# Designing a minibinder against a pyridoxamine 5'-phosphate oxidase domain protein

The target is a pyridoxamine 5'-phosphate oxidase N-terminal domain-containing protein from Candidatus Omnitrophota.

Target sequence: MIFEAGMGYLATCDADQPRVRAMMPVMGDDGRLLAATFPATKKIGQIAKNPKVEVCFVDRKLSHCRIEGKASVSQEQALKEELWNKQMMLRQFFSGPEDPAFILIVIVPSRISLMNIGDKGYTEVPLA

Starting binder sequence: SRAAIEFVFRLVREGDLVGAMQNPDIVQRVLSEAEESGDDSEEIRKARRFWRRRIRAYGALLSN

The two are predicted to dock like this:
Amino acid sequence: MIFEAGMGYLATCDADQPRVRAMMPVMGDDGRLLAATFPATKKIGQIAKNPKVEVCFVDRKLSHCRIEGKASVSQEQALKEELWNKQMMLRQFFSGPEDPAFILIVIVPSRISLMNIGDKGYTEVPLA
Amino acid sequence: SRAAIEFVFRLVREGDLVGAMQNPDIVQRVLSEAEESGDDSEEIRKARRFWRRRIRAYGALLSN
Repeated sequence: MIFEAGMGYLATCDADQPRVRAMMPVMGDDGRLLAATFPATKKIGQIAKNPKVEVCFVDRKLSHCRIEGKASVSQEQALKEELWNKQMMLRQFFSGPEDPAFILIVIVPSRISLMNIGDKGYTEVPLA
Repeated sequence: SRAAIEFVFRLVREGDLVGAMQNPDIVQRVLSEAEESGDDSEEIRKARRFWRRRIRAYGALLSN
């Protein structure tokens, strides 16, 4: 699956200025994207003011997926524990899933567009 | 296992930091087993340096 390419590029709104940065979001068990961040980052304020986001995953074969949705900043313990078990790298930076410095970005998809090798254009993926 | 060791050494040889960040449990297992057995070969030392770079790269993603 293309979200497993590793790098997800998260676009946020800084008023009318688009901002984008590399992250490593994972698909959660319920179809929401989960990503970790430090608390003192600009994207947190941007998301708080405007939750509209898009994430792009691109693999090495240039297949790519665009996920449009709404983001929220969260410390919901169950979701932090889910990400903790899916991303072992978090252990290098946080004392545990309860660590208050471990901030979660949760993205609820509203539209998923996919282009695989050989496709003529984007295909929308039905949401469950 | 032998397949896991070869996979990690290939990541190091190719400089594949994304592959390492996608497979941290495998990398950590190989390095932990090497530490437990006292393996201090050149290949293990290269893998440890590669792992430290991966940690730094992931930290940058948390800061973006």

Every structure and binding outcome here is a computed prediction, with no measurement behind it.

## The binder's C-terminal end

Is the Asn64Ser variant predicted to be worse at binding than the running best, which for now is the starting design?

Result: No, they're comparable. Asn64, the binder's terminal residue, lies against target Arg21 and hydrogen bonds to the backbone of target Ala22, while its own backbone bonds to target Lys43. Serine, also small and polar, keeps the Arg21 and Ala22 interactions but loses the Lys43 bond, which suggests that this bond is dispensable. Asn64 stays.

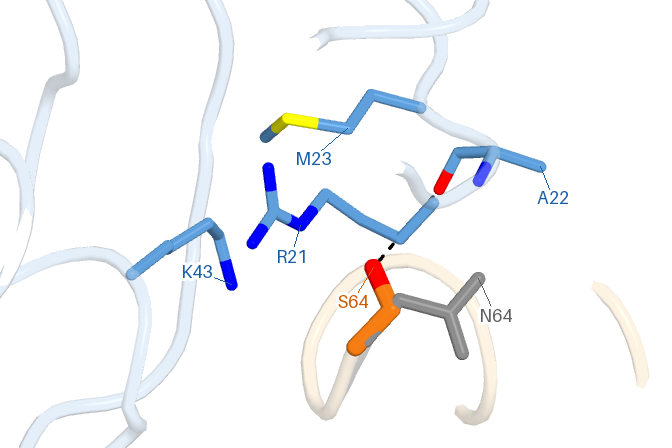
Asn64Ser beside target Arg21, Ala22, Met23 and Lys43, with the old side chain in gray, the new one in orange and target residues in blue. Dashes in these pictures mark polar contacts in a single prediction; the text goes by what most predictions agree on, which may be fewer bonds.

What's the likely effect of Leu61Met?

Result: Likely no real change in binding. Leu61, in the binder's fourth helix, rests on a nonpolar patch made of target Met7, Ala22, Met23 and Met24. Methionine is similarly greasy and covers the same residues, so the patch seems to accept either side chain. A new contact between binder Val18 and target Ala5 brings no clear benefit, and Leu61 is kept.

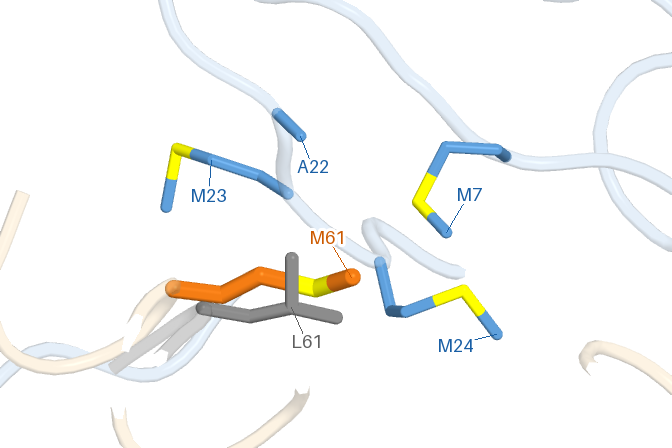
Leu61Met with target Met7, Ala22, Met23 and Met24.

## The central patch and the helices behind it

Does predicted binding survive Met21Ile and Tyr58Phe intact?

Result: Yes, and it improves. In the binder's second helix, Met21 touches target Met24; isoleucine keeps that contact and also reaches target Met89. In the fourth helix, Tyr58 sits among target Met24, Gln87, Met89, Leu90 and Phe93 and hydrogen bonds to Gln87. Phenylalanine has the same neighbors but no hydroxyl to make the bond.

These surroundings are mostly hydrophobic, so a plain ring may suit them, and the branched isoleucine may fill the adjoining space better. Neither replacement is tested alone, so the credit is shared. Both enter the running best.

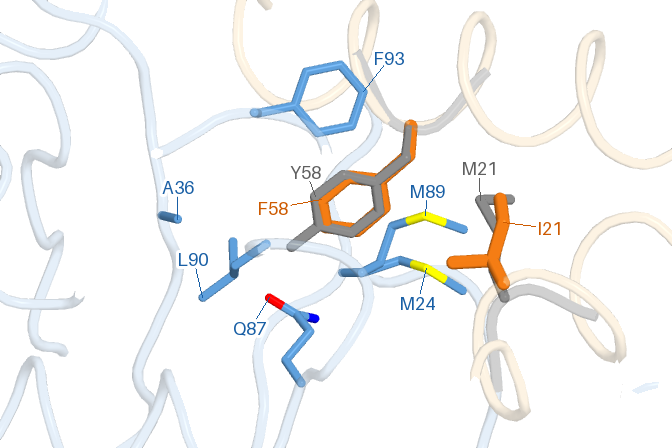
Tyr58Phe and Met21Ile with target Met24, Ala36, Gln87, Met89, Leu90 and Phe93.

Is the variant with Leu17Ser and Ser37Ala expected to bind worse than the running best?

Result: No, it's predicted to be better. Binder positions 17 and 37, in the second and third helices, make no lasting contact with the target before or after. Elsewhere, binder Ile55 gains a contact with target Met89. The helices may settle a little differently, and alanine generally favors a helix more than serine does, but the contacts do not establish a cause. Both replacements are carried forward.

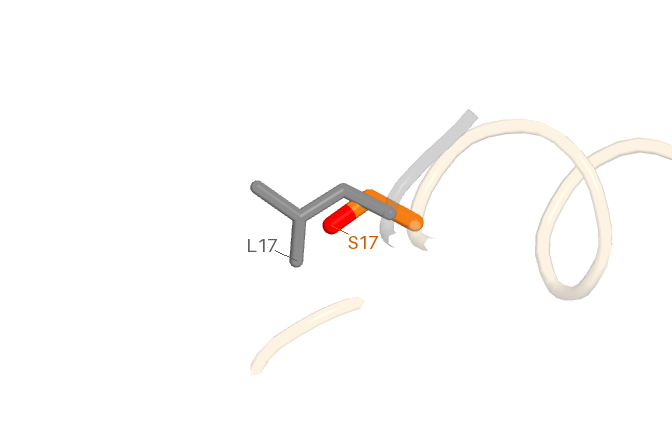
Leu17Ser, with no target residue close enough to be drawn.

## Around the target's Gln92 and Phe93

What's the likely effect of Ile55Leu together with Leu62Met?

Result: Likely a loss in binding. Both positions are in the binder's fourth helix. Ile55 lies against target Met89, Gln92 and Phe93, and leucine, which branches farther from the backbone, loses Phe93. Binder Leu62 occupies a pocket lined by target Ala36, Phe38, Phe93 and Phe94, with its backbone hydrogen bonded to target Thr37 and Phe38. Methionine preserves all of this and also leans on Thr37.

The missing contact at position 55 is the more obvious suspect, though this variant cannot separate the replacements. Neither is kept.

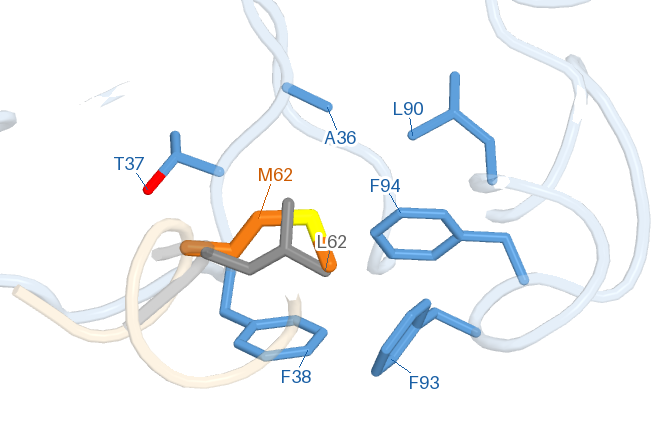
Leu62Met with target Ala36, Thr37, Phe38, Leu90, Phe93 and Phe94.

Does modelled binding survive Gln28Leu intact?

Result: Yes, intact, with no real gain. Gln28, in the binder's third helix, only grazes target Gln92, and leucine does the same. A hydrophobic side chain probably has little to bury against this polar neighbor at the edge of the interface. Gln28 remains.

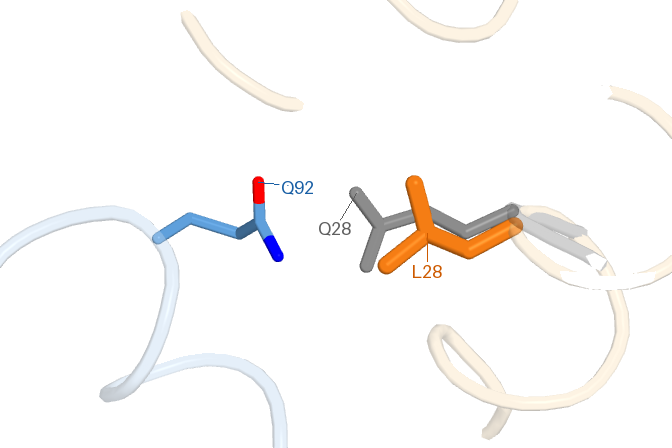
Gln28Leu with target Gln92.

## The methionine-rich surface

Is the variant with Phe58His and Leu61Tyr predicted to be worse at binding than the running best?

Result: Yes, far worse. In the running best, binder Phe58 fills the central hydrophobic patch and binder Leu61 covers target Met7, Ala22 and Met24. The variant cannot be placed reliably on the target, so there are no new contacts to read. Histidine would bring polar nitrogens into a greasy site, and tyrosine would bring a bulky ring where leucine and methionine both fit. Either could be responsible, and both are dropped.

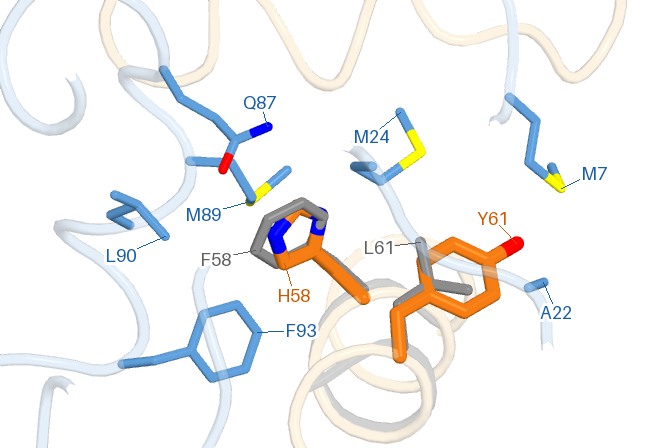
Phe58His and Leu61Tyr with target Met7, Ala22, Met24, Gln87, Met89, Leu90 and Phe93.

What's the likely effect of combining Val18Met, Gln22Ile, Gln28Ser and Phe58Met?

Result: Likely a large loss in binding. At binder position 58, methionine holds on to target Gln87, Met89 and Phe93 but lets go of Met24 and Leu90. In the binder's second helix, Met18 settles on target Met24, where valine only brushed target Ala5, Met7 and Met24. Ile22 trades glutamine's light contacts with target Glu4, Ala5, Gly6 and Met24 for a faint one with Met88. Binder Ser28 has no lasting target contact.

The effects spread: binder Ile21 loses target Met24 and Met89, while binder Pro24 picks up target Gln92. The hydrophobic center appears to loosen, perhaps because a flexible chain fills it less well than a flat ring, but no single replacement can be blamed. None is adopted.

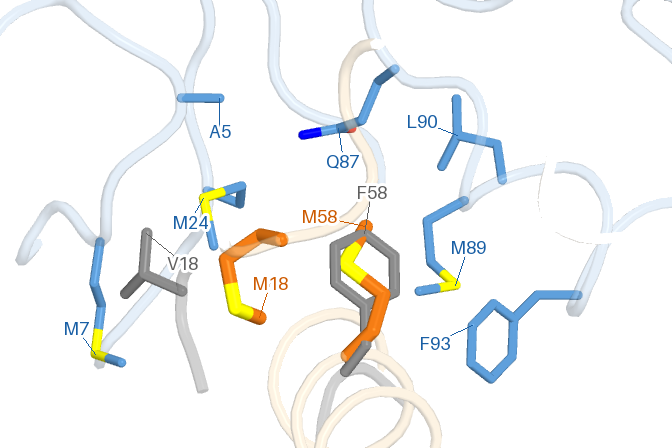
Phe58Met and Val18Met with target Ala5, Met7, Met24, Gln87, Met89, Leu90 and Phe93.

## The phenylalanine-lined pocket and outlying positions

Does predicted binding survive Leu62Met intact when it is the only replacement?

Result: Yes, intact. Methionine again keeps leucine's pocket contacts and backbone hydrogen bonds and adds a contact with target Thr37. A salt bridge from binder Asp16 to target Arg60 disappears, as does the bond from binder Asn64 to target Ala22, without a clear net cost. This points to Ile55Leu, alone or in combination, as the source of the earlier paired variant's loss. Leu62 stays.

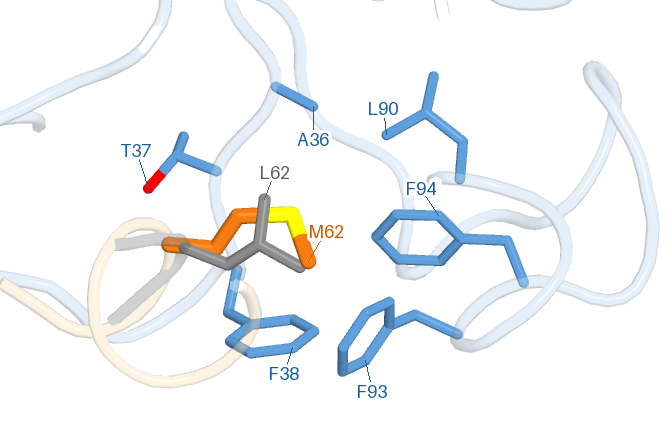
Leu62Met with target Ala36, Thr37, Phe38, Leu90, Phe93 and Phe94.

Is the Pro24Ala variant expected to bind worse than the running best?

Result: No, it's predicted to be better. Pro24, in the binder's third helix, rests on target Met88 and Met89. Alanine keeps both contacts, and the neighboring binder Asp25 now reaches Met88 too. Removing proline's rigid ring may let this part of the helix sit more snugly against the methionines. Ala24 joins the running best.

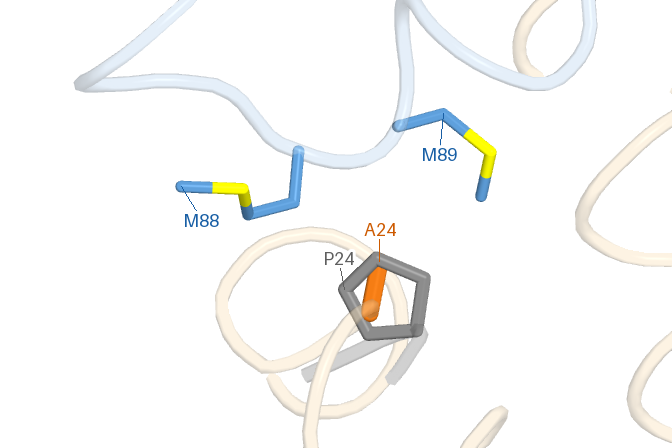
Pro24Ala with target Met88 and Met89.

What's the likely effect of Ile5Val, Gly19Lys, Ser32Asp and Ala60Asp together?

Result: Likely a gain in binding. These positions are spread across the binder's four helices, and none holds a lasting target contact in either form, so the contacts do not explain the gain. Replacing glycine can steady a helix, and charged residues generally suit a protein's surface, but these are only possibilities. All four are carried forward as a group.

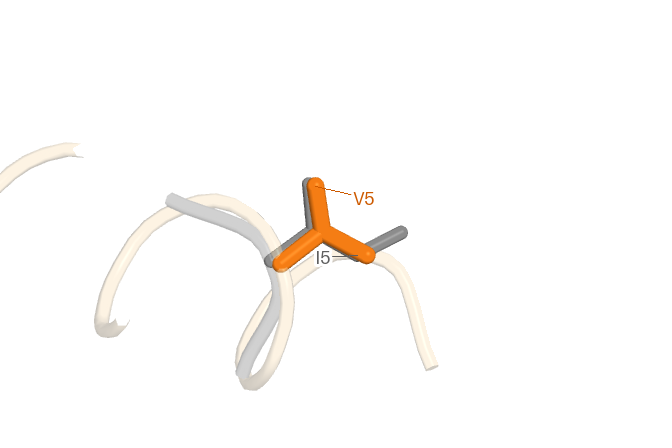
Ile5Val, with no target residue near enough to be drawn.

Does modelled binding survive Leu62Val intact?

Result: No, it weakens. Valine keeps the backbone hydrogen bonds to target Thr37 and Phe38 and touches both residues, but it loses leucine's contacts with target Ala36, Phe93 and Phe94. It seems too short to fill the pocket that leucine and methionine both reach into, and the backbone bonds evidently do not make up for that. Leu62 is retained.

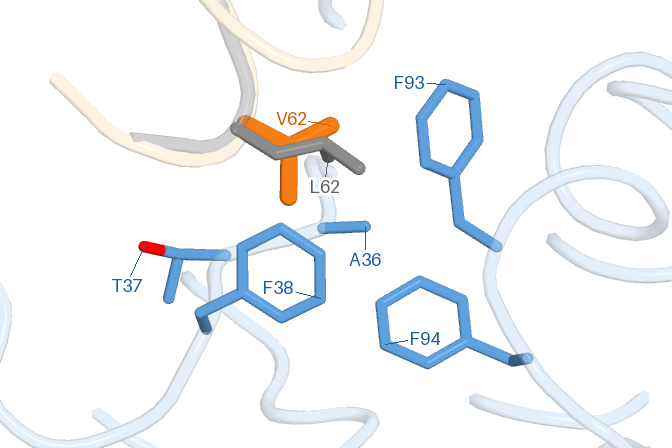
Leu62Val with target Ala36, Thr37, Phe38, Phe93 and Phe94.

## Along the binder's fourth helix

Is the variant with Glu42Pro and Lys46Arg predicted to be worse at binding than the running best?

Result: No, they're comparable. Both positions lie early in the binder's fourth helix, with no sustained target contact before or after. Proline is often tolerated near the start of a helix, and arginine preserves lysine's positive charge, which may be why little changes. The running best stands.

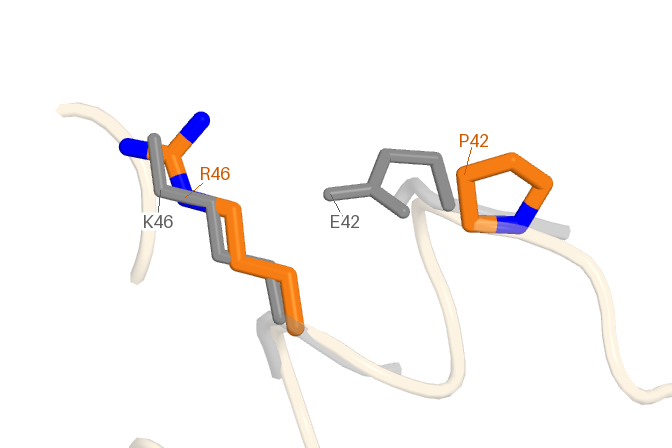
Glu42Pro and Lys46Arg, with no target residue close enough to be drawn.

What's the likely effect of Asp16Thr, Ile21Val, Leu62Ile and Ser63Leu together?

Result: Likely a loss in binding. The end of the binder's fourth helix slips by one residue. Ser63 only skimmed target Phe38, Thr41 and Lys43, but the new Leu63 takes over the pocket and backbone bonds that belonged to Leu62. Ile62 moves onto target Met7, Ala22, Met23 and Met24, and binder Asn64 gains a contact with target Phe38.

Meanwhile, binder Phe58 loses target Gln87 and Leu90, and binder Leu61 loses target Ala22. Binder Val21 keeps isoleucine's contacts, and Thr16, in a binder loop, gives up aspartate's faint contact with target Arg60. The pocket is still filled by a leucine, but apparently at the expense of the central patch. The replacements cannot be judged separately, and none is kept.

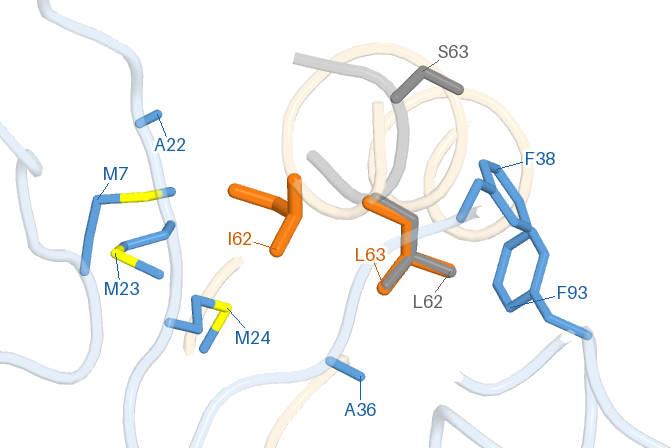
Leu62Ile and Ser63Leu with target Met7, Ala22, Met23, Met24, Ala36, Phe38 and Phe93.

Does predicted binding survive Ile55Leu and Leu62Trp intact?

Result: No, it weakens greatly. The modelling finds no trustworthy arrangement of the complex, so the fate of the contacts made by binder Ile55 and Leu62 is unknown. Leucine at 55 is already under suspicion, but with methionine at 62 the loss was milder. Tryptophan's double ring is therefore plausibly too large for the pocket. Both replacements are discarded.

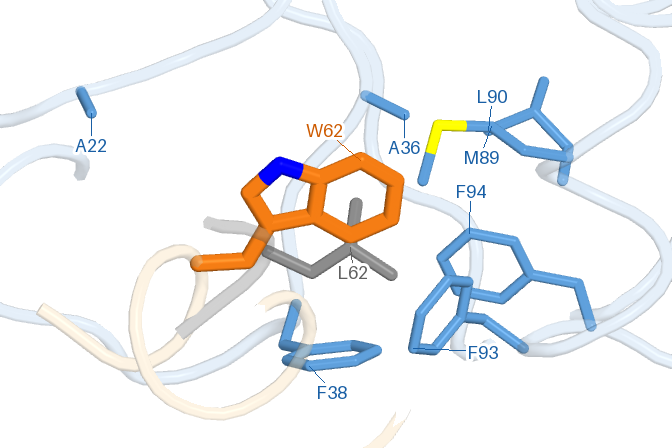
Leu62Trp with target Ala22, Ala36, Phe38, Met89, Leu90, Phe93 and Phe94.

Is the variant with Gln22Glu, Gln28Asn, Phe58Trp and Leu62Val expected to bind worse than the running best?

Result: Yes, far worse in the prediction. In the running best, binder Gln22 hydrogen bonds to the backbone of target Glu4, and binder Gln28 to target Gln92. Glutamate, which lacks the amide donor, loses the first bond and rests on target Ala5. The shorter asparagine loses the second and only brushes Gln92.

Binder Trp58 keeps most of phenylalanine's neighbors but loses target Met24. Binder Val62 again falls short of target Ala36, Phe93 and Phe94, although its backbone now bonds to target Thr37 and Lys43. Binder Val18 also loses target Met7, and binder Ala24 loses target Met89. Leu62Val alone costs less, so the other replacements probably add to the damage. None is carried forward.

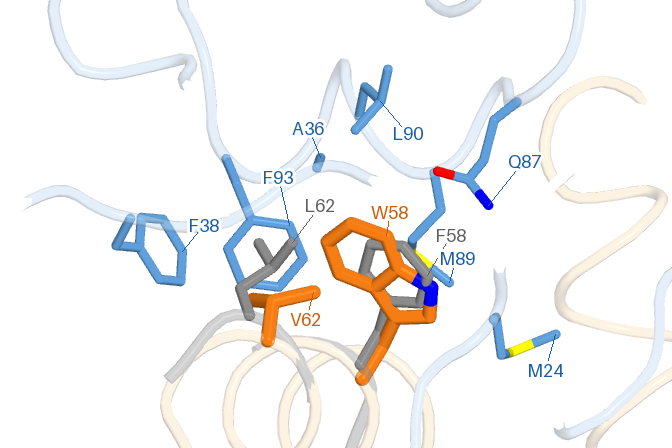
Leu62Val and Phe58Trp with target Met24, Ala36, Phe38, Gln87, Met89, Leu90 and Phe93.

What's the likely effect of Lys46Arg alone?

Result: Likely no real change in binding. Neither side chain at binder position 46 engages the target in a lasting way, and both are long and positively charged. Lys46 stays.

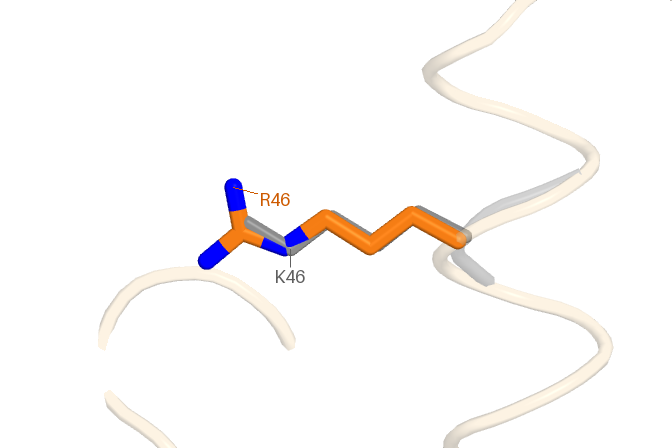
Lys46Arg, with no target residue near enough to be drawn.

## What this target wants from a binder

The best design overall carries Ile5Val, Leu17Ser, Gly19Lys, Met21Ile, Pro24Ala, Ser32Asp, Ser37Ala, Tyr58Phe and Ala60Asp. It is predicted to bind far better than the starting design, and its interface is modelled with confidence.

Final binder sequence: SRAAVEFVFRLVREGDSVKAIQNADIVQRVLDEAEEAGDDSEEIRKARRFWRRRIRAFGDLLSN

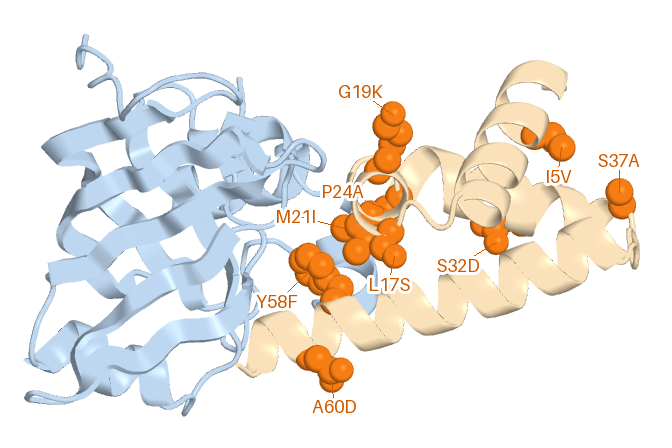
The whole final complex, with the target in pale blue, the binder in pale orange and side chains that differ from the start as orange spheres.

The predictions favor closely fitted hydrophobic side chains along the binder's fourth helix. Phenylalanine at 58 suits the patch around target Met24, Met89, Leu90 and Phe93. Position 62 needs the reach of leucine or methionine to fill the pocket of target Ala36, Phe38, Phe93 and Phe94 while its backbone bonds to Thr37 and Phe38. Leucine or methionine also serves at 61, over target Met7, Ala22 and Met24, and isoleucine appears preferable to leucine at 55.

Around this core, the favored design sets Ile21, the small Ala24 and the untested Trp51 against the target's methionines. Its Gln22, Gln28 and Asn64 supply hydrogen bonds at the rim, although the last two can be exchanged with little predicted effect. Positions away from the interface also seem to matter, for reasons the contacts do not reveal.

The predictions argue against shortening position 62 to valine. They also disfavor variants with tryptophan at 62, tyrosine at 61, or histidine, methionine or tryptophan at 58, as well as the one that shifts the end of the fourth helix, though each of these comes with other replacements that may share the blame.